The binder covered a patch of a rhodanese-related sulfurtransferase from Cyclobacteriaceae where a loop meets neighbouring helices, a surface that mixes hydrophobic side chains with acidic and basic ones. The binder was a 115-residue nanobody, numbered here sequentially along its chain. All structures were computed, and every verdict on binding came from scoring those predicted interfaces, with nothing measured.

Target sequence: MKNIFNNFSKAILLAFVFTFTLQINNASAQEEVKALTPDKFEKATKKSKKAVILDIRTPEEVADGHIEGAEFADFLGDDFEKEISTLDKKKTYYVYCRSAKRTIPATAKMKEMGFKKVFMLEGGLNNWIESGKSVIKPE

Starting nanobody: EVQLVESGGGLVQAGESLRLSCAASGSIANAWRVGWYRQPPGKQREGVAAIIYLDFLLYAESVKGRFAISKANAKNTVYLQMNSLRPEDTAVYYCKVRINFQNYWGQGTQVTVSS

Co-folded model of the target and the binder:
Amino acid sequence: MKNIFNNFSKAILLAFVFTFTLQINNASAQEEVKALTPDKFEKATKKSKKAVILDIRTPEEVADGHIEGAEFADFLGDDFEKEISTLDKKKTYYVYCRSAKRTIPATAKMKEMGFKKVFMLEGGLNNWIESGKSVIKPE
Amino acid sequence: EVQLVESGGGLVQAGESLRLSCAASGSIANAWRVGWYRQPPGKQREGVAAIIYLDFLLYAESVKGRFAISKANAKNTVYLQMNSLRPEDTAVYYCKVRINFQNYWGQGTQVTVSS
């Protein structure tokens, strides 16, 4: 529904227009991207070869440790939108950053681009580590 | 094709403020990223501030708390408010907009901060 470049809403919505009409017809992004706990995120990504773990942190952050099997696209980089545009949109994406702040706009854009199934990690990699989950370092 | 024109640069003393404007010839409402870069004398161009999709704000560490980026979509204009200016802020400042996977750059405006 909302495009942040139009400053349509002060909140990252928005979230909410459930209650009332709005419709208008609308709603490309009406379903919010679901955040999964670390346990659910780990379980879902281990069960399917069509699951893609997407780390959207900077290269420096990735070098300090990342979830095994992650693919990378730096949200802060100039080419993020182009990089995600080349991904197979029929796969299921499990997206994380350090604290989940970057994943909100990133996953909203993925849904706008037509990605079918997109989830995010609740609390980001910080929560993953605090929950006792492992990371690895790039070679 | 989007054309960008910066204005508001000039010569100021340390501690003063300037506001830069970047007027775009077309809509910036759907830009992936709008931002300001600068090139100090004899150095490479570096990022200063940006607004990324869903109003995610990004600032270089050296300008946090002193500079503020904003945009007015209805005017197709990006702004950089620069407060508490320092001699090391001396640079040519460039506006950049990324739309439809294309980067568009302005011609730059000189900012000179004297001690």
């Amino acid at each position: 529904m909302k495009n942040i470049f139009n400053n349509f809403s002060k909140a990252i919505l928005l979230a909410f227009v459930f209650t009332f009409t709005l419709q208008i017809n609308n709603a490309s992004a009406q379903e919010e991207v679901k955040a999964l706990t670390p346990d659910k995120f780990e379980k879902a990504t281990k069960k399917s070869k069509k699951a893609v773990i997407l780390d959207i942190r900077t290269p420096e952050e990735v070098a300090d440790g990342h979830i095994e099997g992650a693919e990378f696209a730096d949200f802060l980089g100039d080419d993020f939108e182009k990089e995600i545009s080349t991904l197979d949109k029929k796969k299921t994406y499990y997206v994380y950053c350090r604290s989940a702040k970057r994943t909100i706009p990133a996953t909203a854009k993925m849904k706008e681009m037509g990605f079918k199934k997109v989830f995010m990690l609740e609390g980001g990699l910080n929560n993953w580590i605090e929950s006792g989950k492992s990371v690895i370092k790039p070679e | 094709e989007v054309q960008l024109v910066e204005s508001g640069g000039g010569l100021v003393q340390a501690g003063e403020s300037l506001r830069l404007s970047c007027a775009a010839s077309g809509s910036i409402a759907n830009a992936w990223r709008v931002g300001w870069y600068r090139q100090p004398p004899g150095k490479q161009r570096e990022g200063v501030a940006a607004i990324i999709y869903l109003d995610f704000l990004l600032y270089a560490e050296s300008v946090k708390g002193r500079f503020a980026i904003s945009k007015a979509n209805a005017k197709n204009t990006v702004y950089l408010q620069m407060n508490s200016l320092r001699p090391e802020d001396t640079a040519v400042y460039y506006c950049k907009v990324r739309i439809n996977f294309q980067n568009y750059w302005g011609q730059g405006t000189q900012v000179t901060v004297s001690s």

Each mutant was made from the best design so far, called the incumbent, and compared with it.

The first mutant was D55Y+K96R+F101Q. In the binder's CDR3, Lys96 formed a salt bridge with target Asp78 and Phe101 lay against target Glu81, while Asp55 in CDR2 had no regular partner. Once these mutations were made, the predicted interaction was severely undermined. No reliable binding pose emerged. A disturbed salt bridge or the missing ring could have been responsible, but the three effects could not be separated.

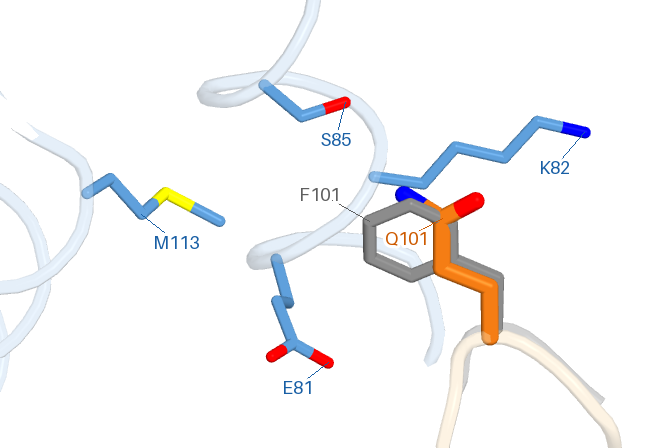
F101Q overlaid on the earlier pose, with the old side chain gray, the new one orange, and target Glu81, Lys82, Ser85 and Met113 blue. In every panel, a dashed line is a polar contact in that particular model; the description keeps to bonds found in a majority of the models.

A29I enlarged a CDR1 alanine that made no consistent contact with the target. When modelled, it appeared to impair binding. The nanobody could no longer be placed with confidence, and the contacts did not explain why.

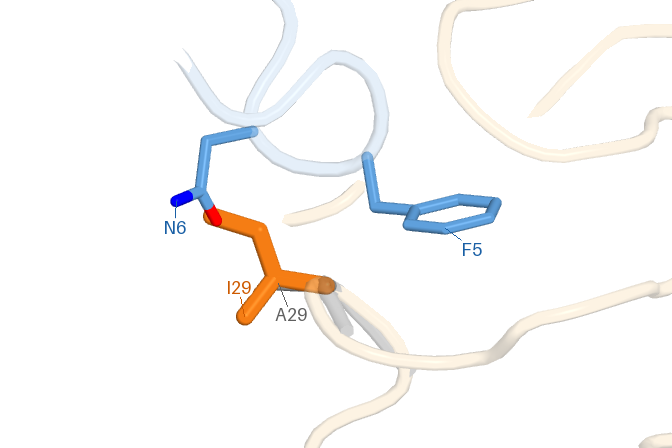
A29I overlaid on the earlier pose, with target Phe5 and Asn6.

W32F+R98Q+I99L altered two binder loops. Trp32 in CDR1 rested against target Phe75, Phe80, Glu81 and Lys109. In CDR3, Arg98 hydrogen-bonded to the backbone of target Asp78 and paired with target Asp79, whereas Ile99 had no lasting contact. Together the mutations greatly weakened predicted binding. The resulting pose was too uncertain to interpret, and no single change could be blamed.

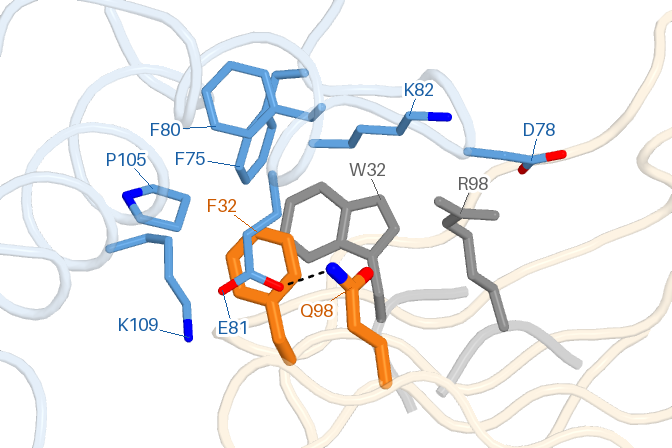
W32F and R98Q with target Phe75, Asp78, Phe80, Glu81 and Lys109.

F56R replaced a CDR2 ring that touched target Phe75, Lys101, Arg102 and Pro105. It rendered the binder far less sticky in the prediction, and no dependable pose remained. Phenylalanine can pack against rings and against the hydrocarbon stems of basic side chains. Arginine probably gave up that fit while bringing a positive charge near two others.

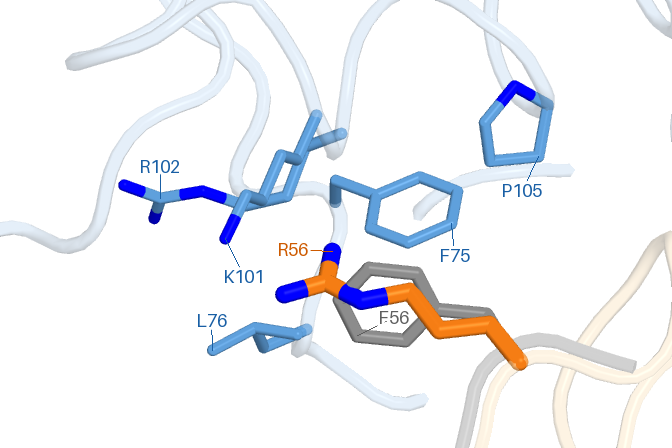
F56R overlaid on the earlier pose, with target Phe75, Lys101, Arg102 and Pro105.

A31L+L54M+F56V changed the same phenylalanine, along with binder Leu54, which leaned on target Pro105, and binder Ala31, which had no steady partner. Assessed computationally, the mutant fell far short of the incumbent and lacked a trustworthy pose. Valine is hydrophobic but short, so the result was consistent with a need for a broad ring at position 56, although the other mutations may have contributed.

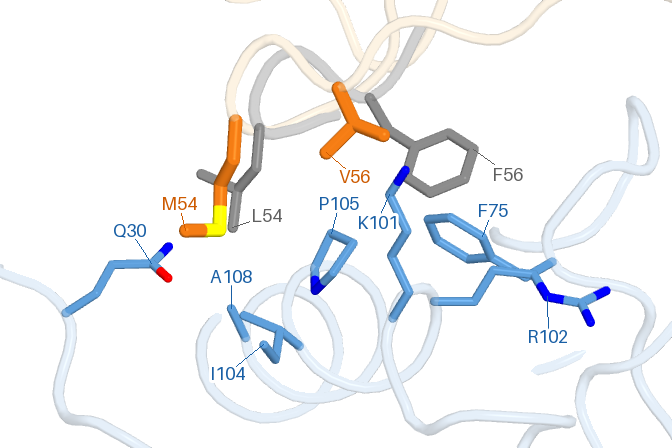
F56V and L54M with target Phe75, Lys101, Arg102 and Pro105.

I28A+R98K+F101L shortened binder Ile28, which made no regular contact, and replaced both the arginine that held target Asp78 and Asp79 and the phenylalanine beside target Glu81. This mutant was predicted to associate much less readily than the incumbent. Its placement was uncertain, leaving the cause unresolved. Keeping a positive charge at 98 and a hydrophobic group at 101 had not been enough to protect this combination.

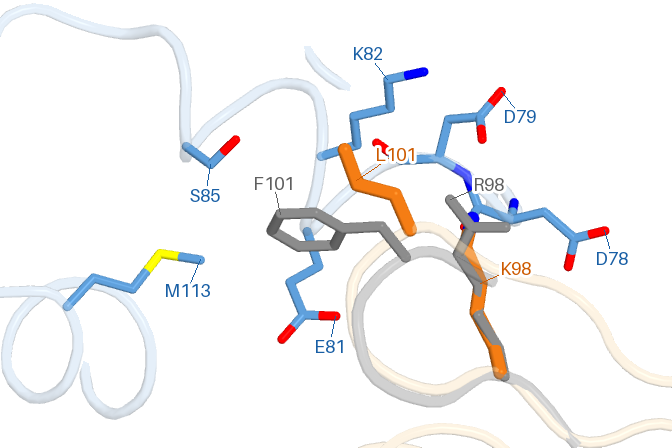
F101L and R98K overlaid on the earlier pose, with target Asp78, Asp79, Glu81 and Met113.

W32F+L58H+R98Q revisited Trp32, with its broad packing around target Phe80, and Arg98, with its links to target Asp78 and Asp79. It also replaced Leu58 in CDR2, which touched target Leu76. Once these mutations were made, the predicted interaction was greatly strengthened, and the mutant became the incumbent.

The pose shifted. Binder Phe32 kept the tryptophan's partners, His58 still met target Leu76, and Gln98 retained the backbone hydrogen bond but not the salt bridge. Elsewhere, binder Phe101 reached target Met113, and binder Arg33 lost its salt bridge to target Asp78. Since W32F+R98Q had fared badly alongside I99L, the difference presumably lay in gaining His58, keeping Ile99, or both. No mutation was tested alone, so the credit belonged to the set.

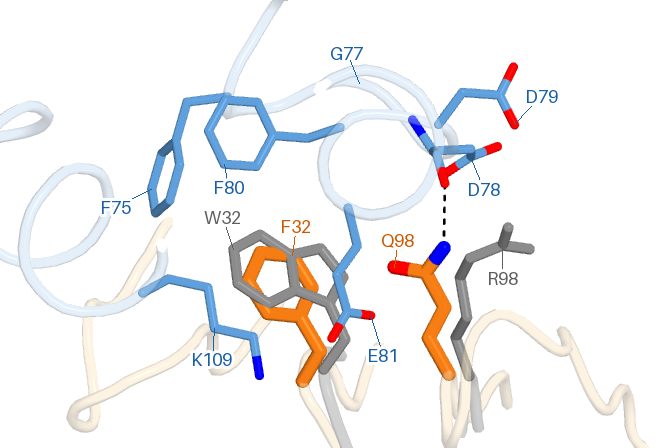
W32F and R98Q with target Phe75, Asp78, Asp79, Phe80, Glu81 and Lys109.

N103D put a negative charge on a CDR3 residue that only grazed target Asp78. When modelled, it appeared to enhance binding, and it was carried forward in a new incumbent. Binder Asp103 made no persistent contact with the target, so the contacts did not account for the gain. An effect on the shape of CDR3 was one possibility.

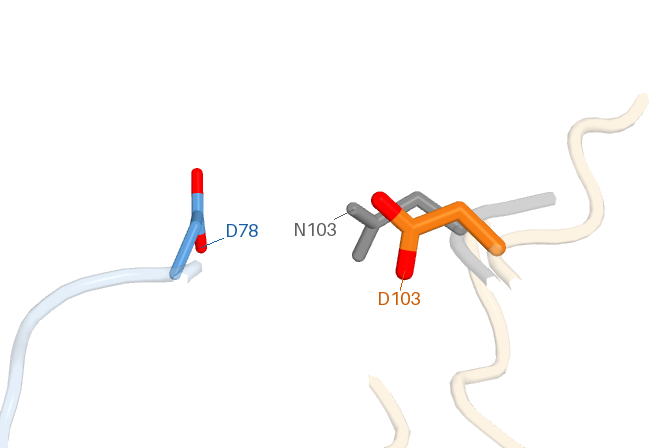
N103D with target Asp78.

Q102E added an acid at the adjacent binder position, where glutamine had no regular target partner. The mutation left predicted binding about as it was and was not kept. Glutamate likewise found no partner, which probably explained why its charge mattered so little.

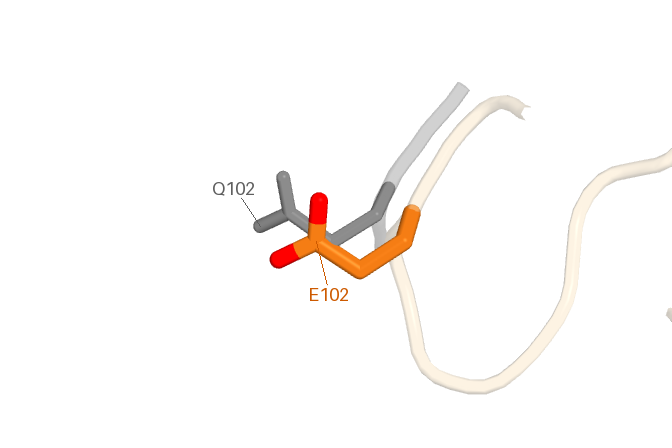
Q102E, with no target residue close enough to be drawn.

F32H exchanged the CDR1 ring, now seated against target Phe80, Glu81 and Lys109, for a smaller and more polar one. In the prediction, the binder became far less sticky. His32 still touched target Glu81 and formed a hydrogen bond to Lys109, but no longer met Phe80. Binder Arg33 gained a salt bridge to target Glu81 and lost its hydrogen bond to the backbone of target Leu76. The new polar contacts apparently could not repay the lost aromatic packing and the looser hold on the loop.

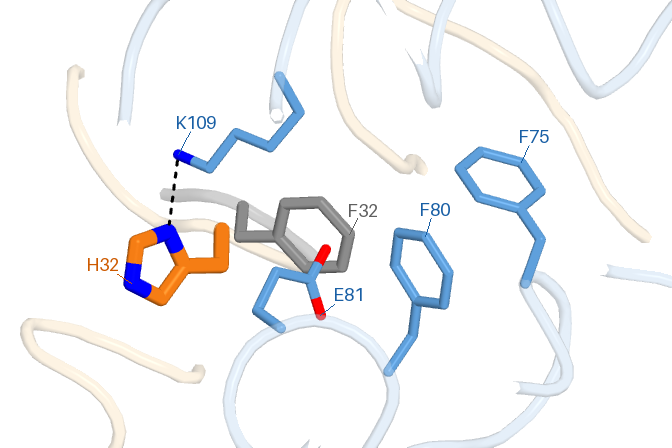
F32H with target Phe75, Phe80, Glu81 and Lys109.

F101D replaced the CDR3 ring that by now spanned target Glu81, Lys82, Ser85 and Met113. On computed binding, the mutant underperformed the incumbent. Asp101 touched target Lys82 and hydrogen-bonded to its backbone, but sat close to the like charge of target Glu81. Repulsion and reduced packing probably outweighed the new bond.

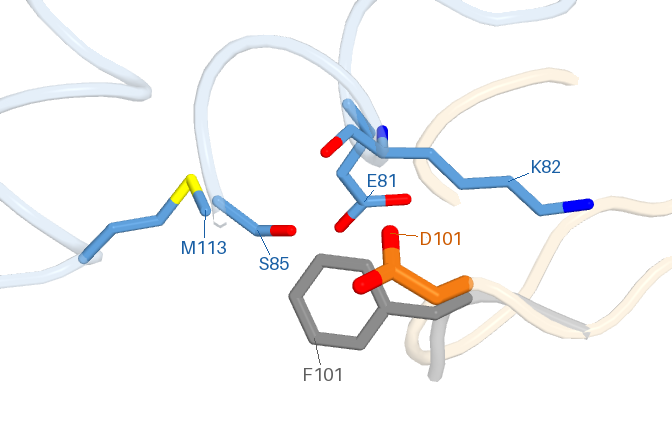
F101D with target Glu81, Lys82, Ser85 and Met113.

R33I changed a CDR1 arginine that hydrogen-bonded to the backbone of target Phe75, Leu76 and Gly77 and, in this incumbent, again formed a salt bridge with Asp78. Once it was made, the modelled interaction was badly undermined. Ile33 merely rested against target Asp78. Packing was also lost between binder Tyr37 and that aspartate, and between binder Tyr53 and target Pro105. Arginine can donate hydrogen bonds to several backbone carbonyls at once, whereas the isoleucine side chain offers none, so the mutation probably removed an anchor for the whole loop.

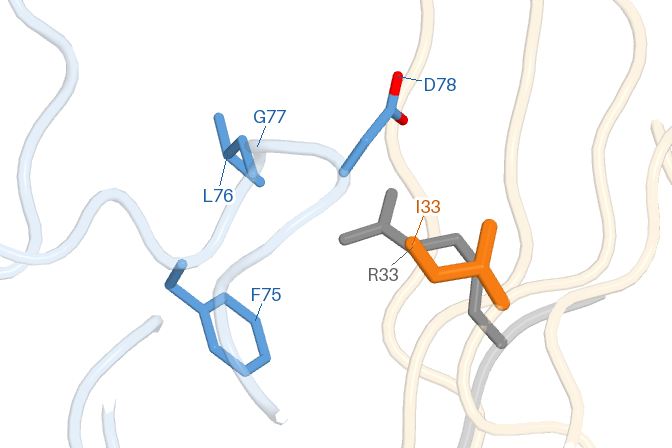
R33I with target Phe75, Leu76, Gly77 and Asp78.

K96Q neutralised the binder's other salt-bridge partner for target Asp78. This single mutation sharply weakened predicted binding. Gln96 made no sustained contact, and binder Arg33 lost its hydrogen bond to the backbone of target Phe75. The lysine's charge and reach therefore seemed to support a wider polar network around the aspartate.

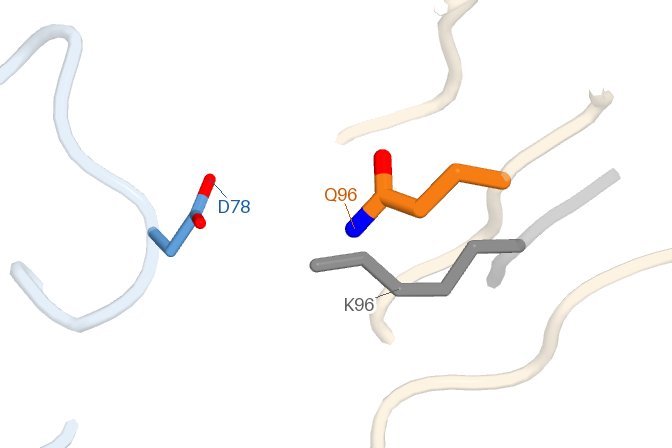
K96Q with target Asp78.

R33G+K96A+F101Y replaced both basic residues that held target Asp78 and added a hydroxyl to the ring beside target Glu81 and Met113. The mutant was expected to associate far less readily than the incumbent, and no convincing pose was found. This agreed with the single mutations at binder positions 33 and 96, but could not reveal whether tyrosine was acceptable at 101.

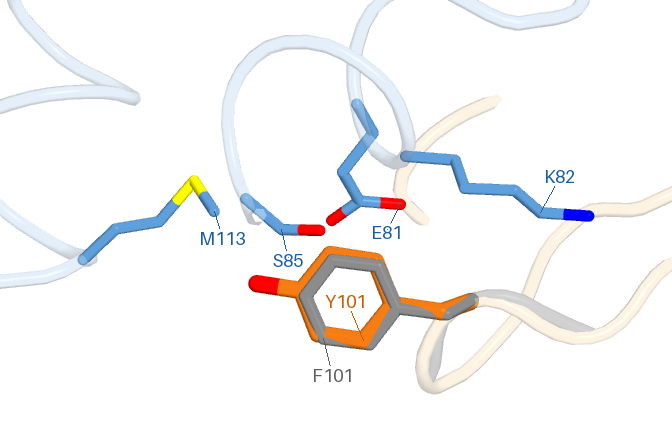
F101Y overlaid on the earlier pose, with target Glu81, Lys82, Ser85 and Met113.

Y53D replaced a CDR2 tyrosine that lay along target Pro105, Ala108, Lys109 and Glu112 and hydrogen-bonded to the glutamate. Assessed by prediction, the mutant trailed far behind the incumbent and could not be positioned reliably. Aspartate was probably too short to cover this stretch of helix, and its charge may have been repelled by target Glu112.

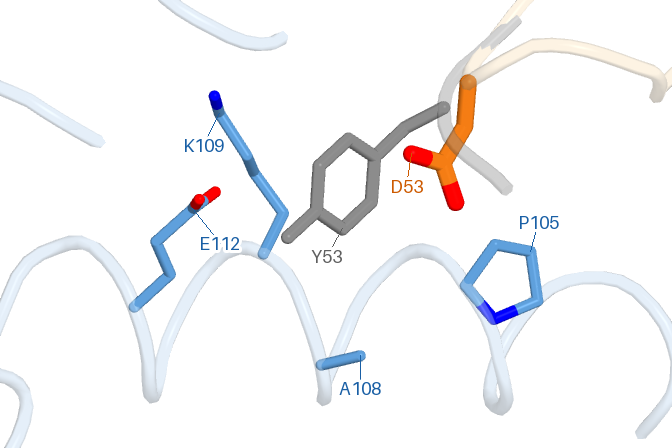
Y53D with target Pro105, Ala108, Lys109 and Glu112.

The best design overall was W32F+L58H+R98Q+N103D. Its interface was modelled with confidence, and its predicted binding was far better than that of the starting nanobody.

Final sequence: EVQLVESGGGLVQAGESLRLSCAASGSIANAFRVGWYRQPPGKQREGVAAIIYLDFLHYAESVKGRFAISKANAKNTVYLQMNSLRPEDTAVYYCKVQINFQDYWGQGTQVTVSS

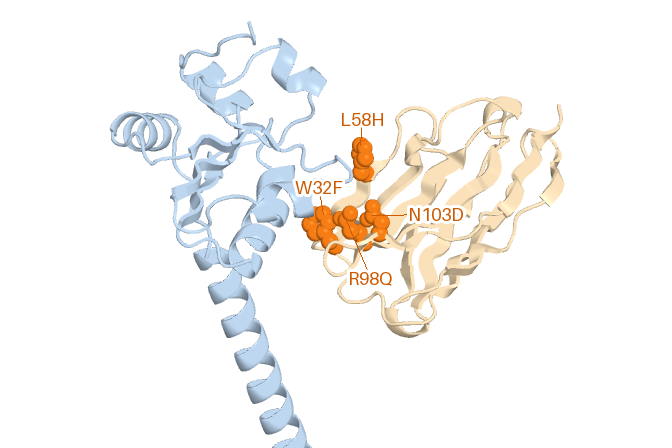
The final complex, with the target pale blue, the binder pale orange, and side chains that differ from the start as orange spheres.

The predictions favoured a binder that gripped the target loop from Phe75 to Asp78 with polar groups and covered the nearby helices with aromatic rings. The grip called for arginine at binder position 33, to engage both the loop backbone and target Asp78, and lysine at 96, to pair with the same aspartate. Binder Tyr37 and Gln98 added hydrogen bonds there. The favoured rings were Phe32 against target Phe80 and Lys109, Tyr53 along the helix bearing target Glu112, Phe56 between target Phe75 and Pro105, and Phe101 near target Met113. Phe32, His58 and Gln98 were preferred over the starting residues as a set, and Asp103 helped without a steady contact.

The predictions disfavoured removing the positive charge at binder position 33 or 96, exchanging the packing rings for polar or charged side chains, and placing acids beside target Glu81 or Glu112. On this surface, a new hydrogen bond did not make up for a well-seated ring.